Designing a minibinder for a DUF86 protein

A glycine, the one amino acid without a side chain, sits amid charged and hydrophobic neighbours in a largely helical site on the target, a DUF86 domain-containing protein from Chloroflexota. Every structure and binding effect described here comes from prediction, and none from measurement.

The target's sequence is MSRDLQMFLDNMRDGCHKIIRYTQGMSRQEFFSNALVYDATLRNIEIIGEAAKHIPDSIHTQLPKIEWRKIVGLRDVVIHAYFGLDDNIIWDVVKNKIPEPLTQIEEIGNINDSSKQ

The 75-residue starting binder is MRSDIKRILLDRLRKLFPNADPTVEALLRILEQADDESAAGIAAFIVEYYVDDEKEREEFFKLLDEIDREIEEEQ

Backbone model:
Amino acid sequence: MSRDLQMFLDNMRDGCHKIIRYTQGMSRQEFFSNALVYDATLRNIEIIGEAAKHIPDSIHTQLPKIEWRKIVGLRDVVIHAYFGLDDNIIWDVVKNKIPEPLTQIEEIGNINDSSKQ
Amino acid sequence: MRSDIKRILLDRLRKLFPNADPTVEALLRILEQADDESAAGIAAFIVEYYVDDEKEREEFFKLLDEIDREIEEEQ
Repeated sequence: MSRDLQMFLDNMRDGCHKIIRYTQGMSRQEFFSNALVYDATLRNIEIIGEAAKHIPDSIHTQLPKIEWRKIVGLRDVVIHAYFGLDDNIIWDVVKNKIPEPLTQIEEIGNINDSSKQ
Repeated sequence: MRSDIKRILLDRLRKLFPNADPTVEALLRILEQADDESAAGIAAFIVEYYVDDEKEREEFFKLLDEIDREIEEEQ
């Protein structure tokens, strides 16, 4: 795996990790009441989507559980339309769409770790 | 053939949303300005969250899957 490709996958993994950490233990009401967490979460969704645009189709086929089409689209949605989105939609993205990419990327990272125990 | 993807998606979405509310209109405008890969993602987003009828959702996702397969076959 090239260093550039690994960097983009790392950006996606780190972005997903941050969102999960920021929102862990929060209710929906708490999330939308915390402007710092809300803004940081949206920025990481943007980072994840931007990184995903740089991941080649050959990697998409290796990680078929990731909804690559939707993740790439989230960047444009967040940049241009987040003000108009229903809170339930943003919350669904945070709680239900972010964990799956993280799980899949961590799995491929473990496979690529040549320092086996 | 790939040059028509965004037009196909927009035509189908405009039929699904002949009286789109302001949020859907904004998403459609974003889709129109996006590249084809992003446009398919924005279309999936609109259909997932703004189309209530499950049959219409399923039909649209089948269209997206057909488009994805054609892209893969043509590379």

In the starting model, the binder's second, third and fourth helices meet the target. Each candidate carries one or two substitutions in the binder and is compared with the incumbent, the best design so far.

1. Judge the Gly41Asn candidate: does predicted binding to the target drop? Yes, it drops. Gly41, in the binder's third helix, only grazes the target's Arg69, Lys70 and Gly73. With asparagine there, the complex cannot be modelled reliably, so no new contacts are available to explain the loss. The starting design remains the incumbent.

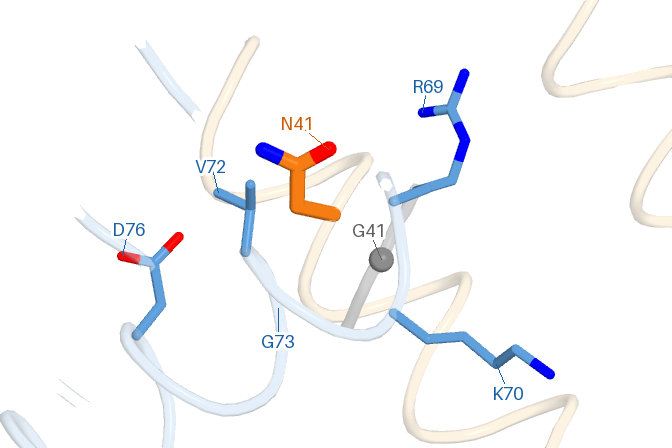
Gly41Asn is shown near the target's Arg69, Lys70, Val72, Gly73 and Asp76, with the old residue gray, the new one orange and the target's residues blue. These views use one predicted model apiece and draw its polar contacts as dashes; the text counts only contacts that most of the models share.

2. What's the likely effect of Asp35Pro with Glu48Leu? Likely a loss in binding. The binder's loop residue Asp35 forms a salt bridge with the target's Lys53, while Glu48, in the third helix, pairs with the target's Lys70 and Lys97 but lies near its like-charged Asp92. Both charges go, and the pose becomes uncertain. Either substitution could be responsible, and neither is kept.

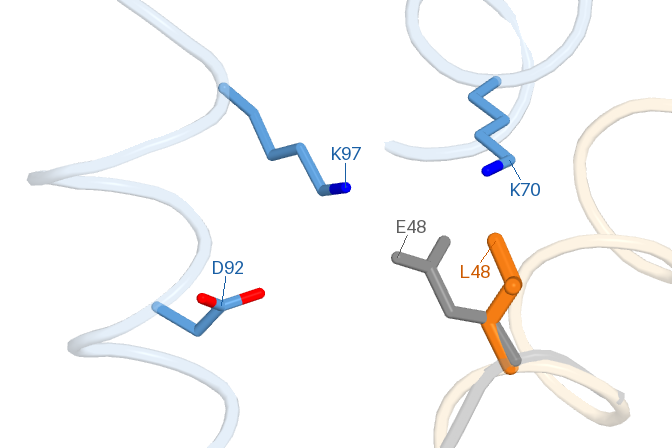
Glu48Leu, laid onto the earlier design's pose, appears with the target's Lys70, Asp92 and Lys97.

3. Can you identify the impact of Gly41Asn with Tyr50Phe on binding strength? Predicted strength increases, and this candidate becomes the incumbent. Asn41 now rests against the target's Val72 and Asp76 and hydrogen-bonds to Asp76, a bond the binder's Ser38 gives up. Phe50, in the third helix, keeps the tyrosine's contact with the target's Ile89. Elsewhere, the binder's Thr23, Ala34 and Phe45 gain contacts with the target's Asp86, His80 and Gly73, respectively. Since Gly41Asn alone loses ground, Tyr50Phe matters in this pairing, perhaps because a ring without a hydroxyl better suits a hydrophobic neighbour.

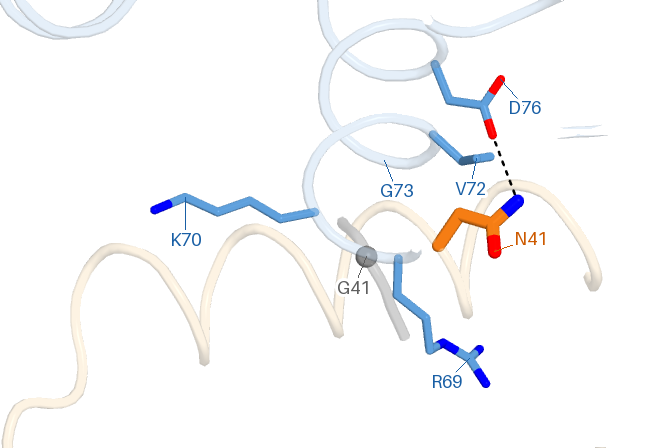
Gly41Asn is drawn beside the target's Arg69, Lys70, Val72, Gly73 and Asp76.

4. Judge Ala34Glu with Phe45Leu: does predicted binding fall? Yes, steeply. In the incumbent, the loop residue Ala34 touches the target's His80, and Phe45, in the third helix, lies across its Lys70, Gly73, Leu74 and Ile89. The candidate adds a charge at one contact, shrinks the other and has no dependable pose. The pair is rejected, with the blame undivided.

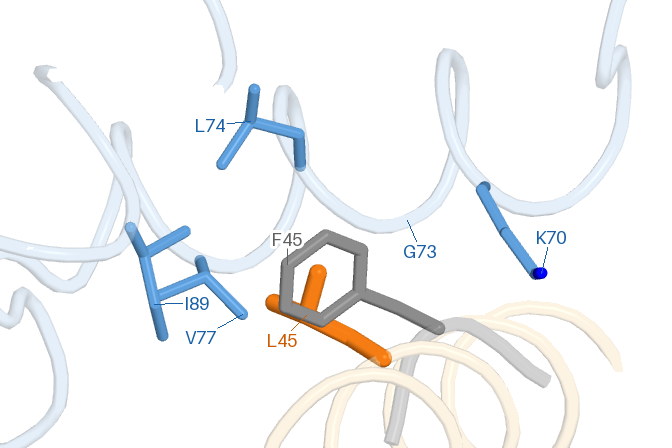
Phe45Leu is shown among the target's Lys70, Gly73, Leu74, Val77 and Ile89.

5. What's the likely effect of Phe45Leu alone? Likely a large loss in binding, so Phe45 stays. This substitution is enough to leave the complex unresolved, without Ala34Glu. Leucine is hydrophobic too, but it probably cannot cover the surface that a flat ring spans, from the target's Lys70 past Gly73 to Ile89.

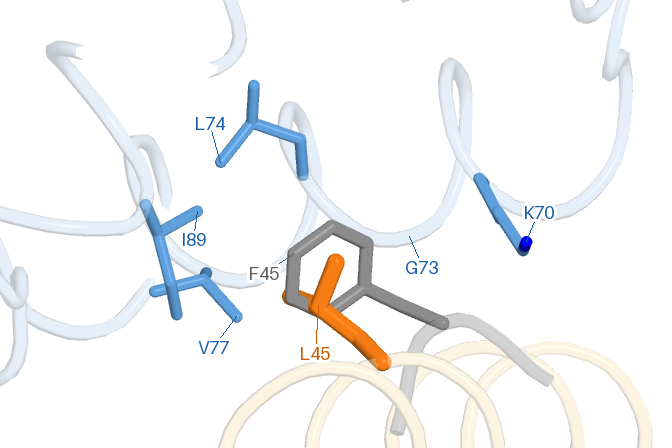
The single substitution Phe45Leu appears with the target's Lys70, Gly73, Leu74, Val77 and Ile89.

6. What impact does Asn41Leu have on binding strength? Predicted strength decreases sharply, and Asn41 is retained. The asparagine's amide can donate a hydrogen bond to the target's Asp76, whereas leucine is similar in size but has no polar group to offer. No trustworthy pose emerges. A reasonable inference is that a side chain this close to the carboxylate needs to bond with it.

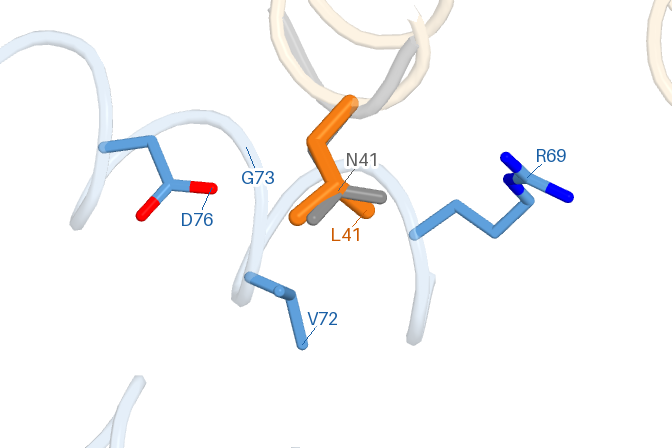
Asn41Leu, superposed on the earlier design's pose, is drawn with the target's Arg69, Val72, Gly73 and Asp76.

7. Judge Glu48Pro with Phe61Trp: is binding predicted to drop? Yes, by a wide margin. The binder's Glu48 now leans on the target's Lys70, close to its like-charged Glu67, and Phe61, in the fourth helix, just brushes its Arg69. The candidate cannot be placed with confidence and is discarded. Proline may disrupt the third helix, though the bulkier tryptophan could also contribute.

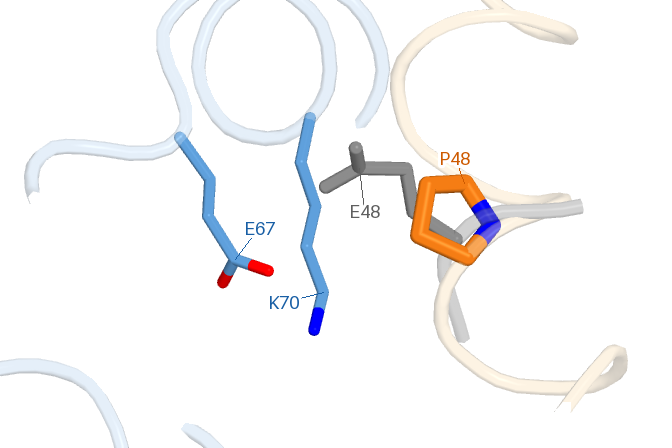
Glu48Pro, laid onto the earlier design's pose, is shown with the target's Glu67 and Lys70.

8. What's the likely effect of Glu37Gln with Glu48Arg? Likely a heavy loss in binding, and the incumbent stands. Glu37, in the binder's third helix, makes only glancing contact with the target's Lys53. Arginine at position 48 might suit the target's Glu67, but it also brings positive charge toward the target's Arg69 and Lys70. Repulsion is plausible, although the uncertain pose and the paired substitutions leave the cause open.

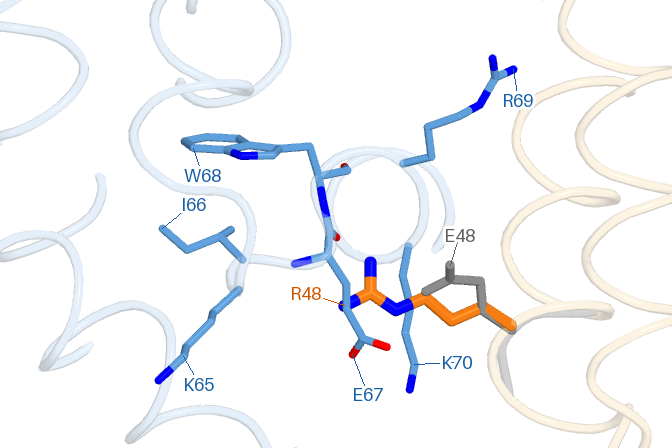
Glu48Arg, overlaid on the earlier design's pose, appears beside the target's stretch from Lys65 to Lys70.

9. How does Asp68Glu affect binding strength? Predicted strength increases, making this the new incumbent. Asp68, in the binder's fourth helix, forms a salt bridge with the target's Arg69, yet the longer Glu68 holds no consistent target contact in this model. The contacts therefore do not explain the gain. Glutamate's greater preference for helices is one possible reason.

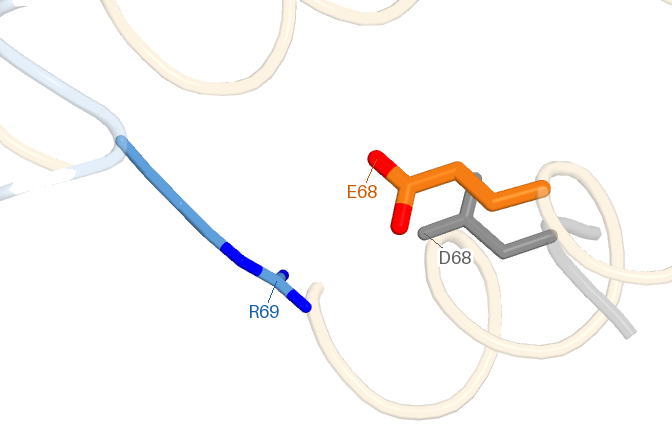
Asp68Glu is drawn with the target's Arg69.

10. Judge Ser38Gly with Phe45Trp: does modelled binding drop? Yes, it plunges, and neither substitution is kept. The binder's Ser38, in the third helix, sits against the target's Asp76, while Phe45 touches its Lys70, Gly73, Leu74, Val77 and Ile89. The candidate has no reliable placement. Tryptophan may be too large for that space, and glycine may loosen the helix.

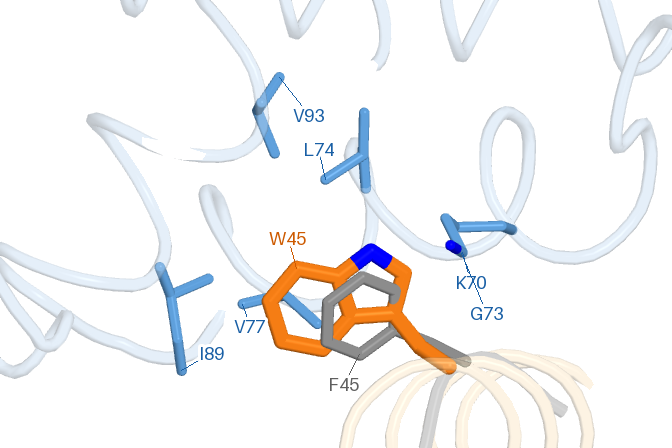
Phe45Trp is shown among the target's Lys70, Gly73, Leu74, Val77, Ile89 and Val93.

11. What's the likely effect of Ile30Leu with Phe45Tyr? Likely a large loss in binding, leaving the incumbent in place. Ile30, in the binder's second helix, nestles against the target's His80 and Ala81. Leucine moves its branch point, while tyrosine adds a hydroxyl to the ring in a mostly nonpolar patch. Either could spoil a close fit, and the doubtful pose cannot tell them apart.

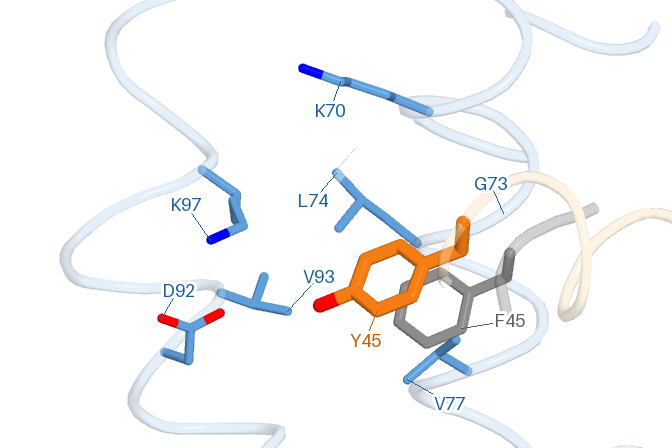
Phe45Tyr appears with target residues including Lys70, Gly73, Leu74, Val77 and Asp92.

12. Can you identify the impact of Leu27Trp with Phe45Ile? Predicted binding strength decreases greatly, so both are rejected. Leu27, in the binder's second helix, contacts the target's Val77, as does Phe45. One side chain grows, the other shrinks, and no convincing complex results. Leu27Trp may contribute, but the four replacements of Phe45 together suggest a need for phenylalanine's particular shape.

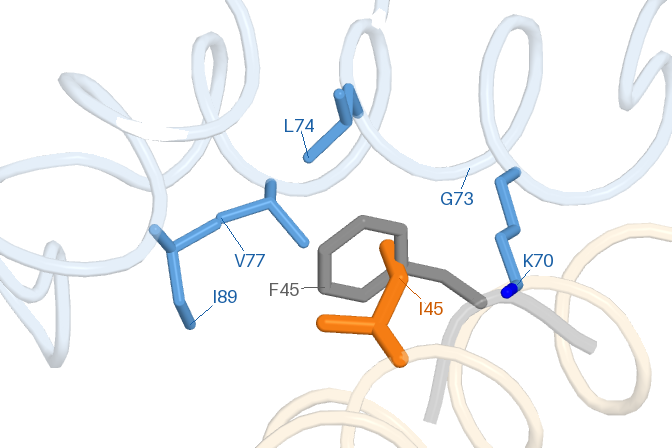
Phe45Ile is drawn among the target's Lys70, Gly73, Leu74, Val77 and Ile89.

13. Judge Ala44Asp with Asp65Glu: does predicted binding drop? Yes, it drops, and the incumbent stays. Ala44, in the binder's third helix, scarcely reaches the target's Arg69, whereas Asp44 lies against it and forms a salt bridge. In the fourth helix, Asp65 has its own bridge to that arginine, which Glu65 loses. One ion pair replaces another, apparently on poorer terms, though neither substitution is tested alone.

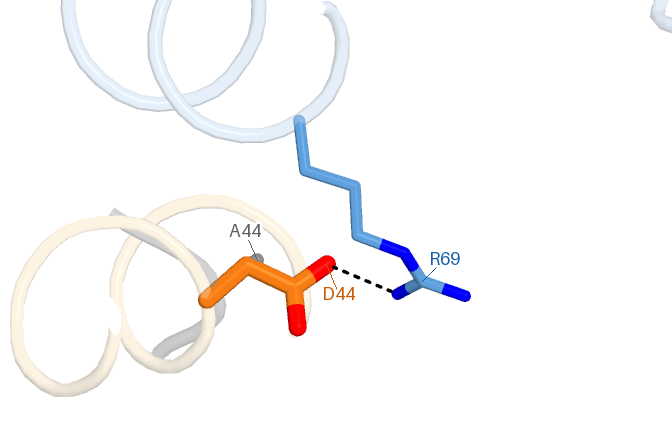
Ala44Asp is shown beside the target's Arg69.

14. What's the likely effect of Ile30Val with Ile42Phe? Likely a severe loss in binding, so both isoleucines remain. The binder's Ile30 meets the target's His80 and Ala81, and Ile42, in the third helix, meets its Asp76 and Val77. The new pose is indeterminate. Valine might leave a gap, or phenylalanine might crowd the target's helix.

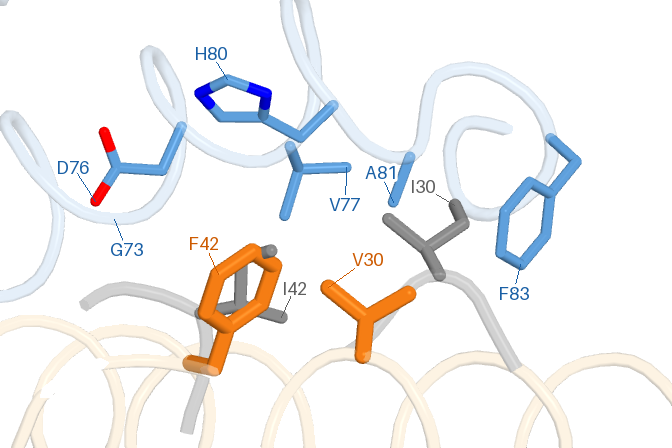
Ile42Phe and Ile30Val appear with the target's Gly73, Asp76, Val77, His80, Ala81 and Phe83.

15. What impact does Leu27Ile with Glu48Arg have on binding strength? Predicted strength decreases sharply, and the pair is dropped. Isoleucine reshapes the side chain that touches the target's Val77, and arginine again replaces the glutamate beside its Lys70. The complex cannot be modelled with confidence. Two large losses now share Glu48Arg, which fits charge repulsion without proving it.

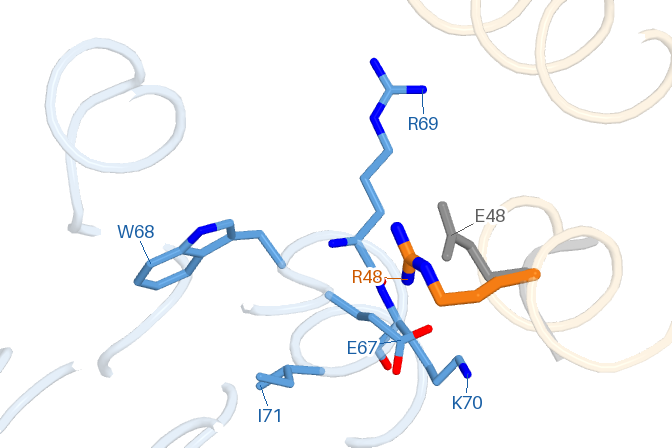
Glu48Arg, laid onto the earlier design's pose, is drawn with the target's stretch from Glu67 to Ile71.

16. Judge Thr23Ser with Glu48Leu: does predicted binding drop? No, it climbs, and this candidate takes over as incumbent. Ser23, in the binder's second helix, preserves the threonine's hydrogen bond to the target's Asp86 while shedding its packing against Asp86 and Ile89. Leu48 lies along the target's Arg69 and Lys70, and the binder's Ile30 gains contact with the target's Val77. Leucine plausibly suits those long side chains' hydrocarbon stems and removes repulsion from the target's Glu67. The credit belongs to the pair, however, since Glu48Leu also appears in the losing candidate 2, with another partner and background.

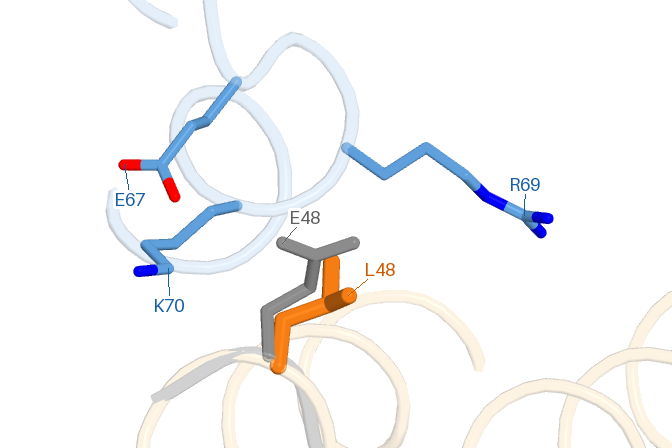
Glu48Leu is shown with the target's Glu67, Arg69 and Lys70.

17. What's the likely effect of Ala40Ile with Val51Asn? Likely no real change in binding, so the incumbent stays. Ala40, in the binder's third helix, has no lasting target contact, and isoleucine only skims the target's Arg69. Loop position 51 makes no stable contact with either side chain. The binder's Phe61 and Asp65 lose their contacts with that arginine, at no evident net cost.

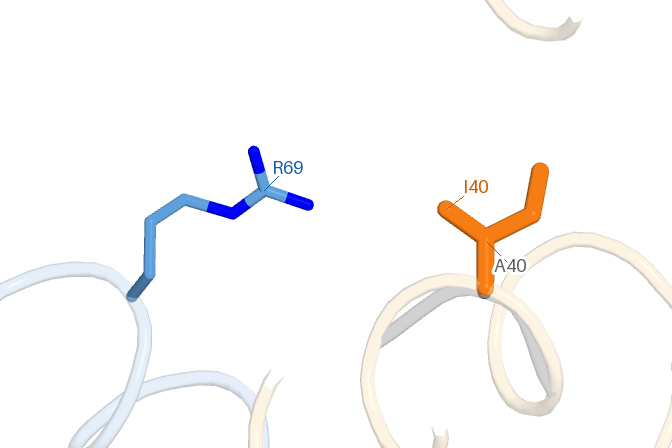
Ala40Ile is drawn near the target's Arg69.

18. How does Lys15Glu affect binding strength? Predicted strength is essentially unaffected, and the substitution is not adopted. Neither side chain at this position in the binder's first helix engages the target, which probably explains why reversing the charge matters so little. The binder's Asn41 loses contact with the target's Val72 without a clear penalty.

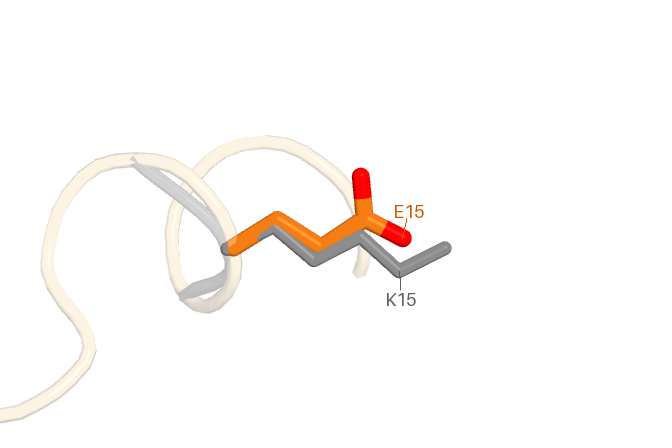
Lys15Glu is shown with no target residue close enough to draw.

19. Judge the Glu56Val candidate: does predicted binding drop? No, it holds steady, and the incumbent is retained. Position 56, in the binder's fourth helix, has no persistent target contact before or after. The binder's Leu27 picks up the target's Ile89 while Asn41 lets go of the target's Val72, shifts that seem to matter little overall.

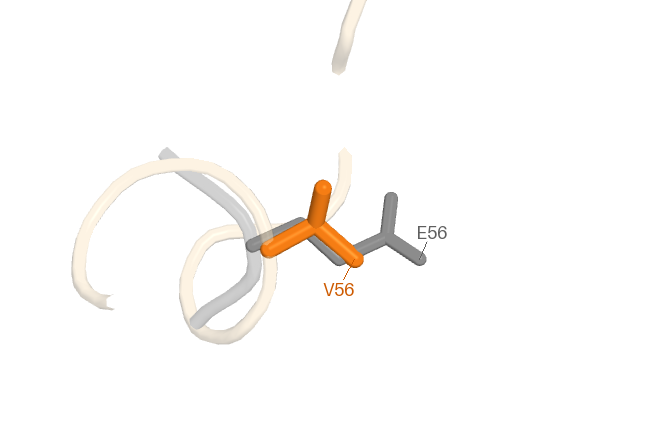
Glu56Val is shown with no target residue within drawing range.

The best design overall is candidate 16, which carries Thr23Ser, Gly41Asn, Glu48Leu, Tyr50Phe and Asp68Glu. It is predicted to bind far better than the starting design, and its interface is modelled with confidence.

Its sequence is MRSDIKRILLDRLRKLFPNADPSVEALLRILEQADDESAANIAAFIVLYFVDDEKEREEFFKLLDEIEREIEEEQ

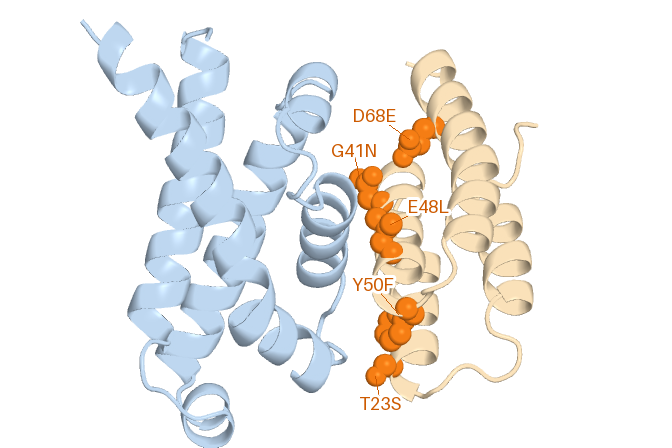
The whole final complex shows the target in pale blue, the binder in pale orange and the side chains that differ from the start as orange spheres.

The predictions favor a binder built around Phe45, whose ring covers the target's Gly73 and touches its Lys70, Leu74, Val77 and Ile89. Around it, the binder's Leu27, Ile30 and Ile42 supply aliphatic contacts to the target's Val77, Ala34 meets the target's His80, and Tyr49 and Phe50 meet its Ile89. The target's acids take hydrogen-bond donors: Asp76 from the binder's Asn41, favored together with Phe50, Asp86 from Ser23, and Asp92 from Tyr49. The target's Arg69 and Lys70 accommodate the nonpolar Leu48, favored together with Ser23, and in the final model Arg69 also forms salt bridges with the binder's Asp65 and Glu68.

The clearest substitutions to avoid are leucine at binder positions 41 and 45, each predicted to be very costly on its own. Evidence from pairs also argues against other replacements of Phe45, proline or arginine at position 48, and reshaping Leu27, Ile30 or Ile42. The substitutions tried at positions 15, 40, 51 and 56, which have little or no target contact, offer no predicted advantage.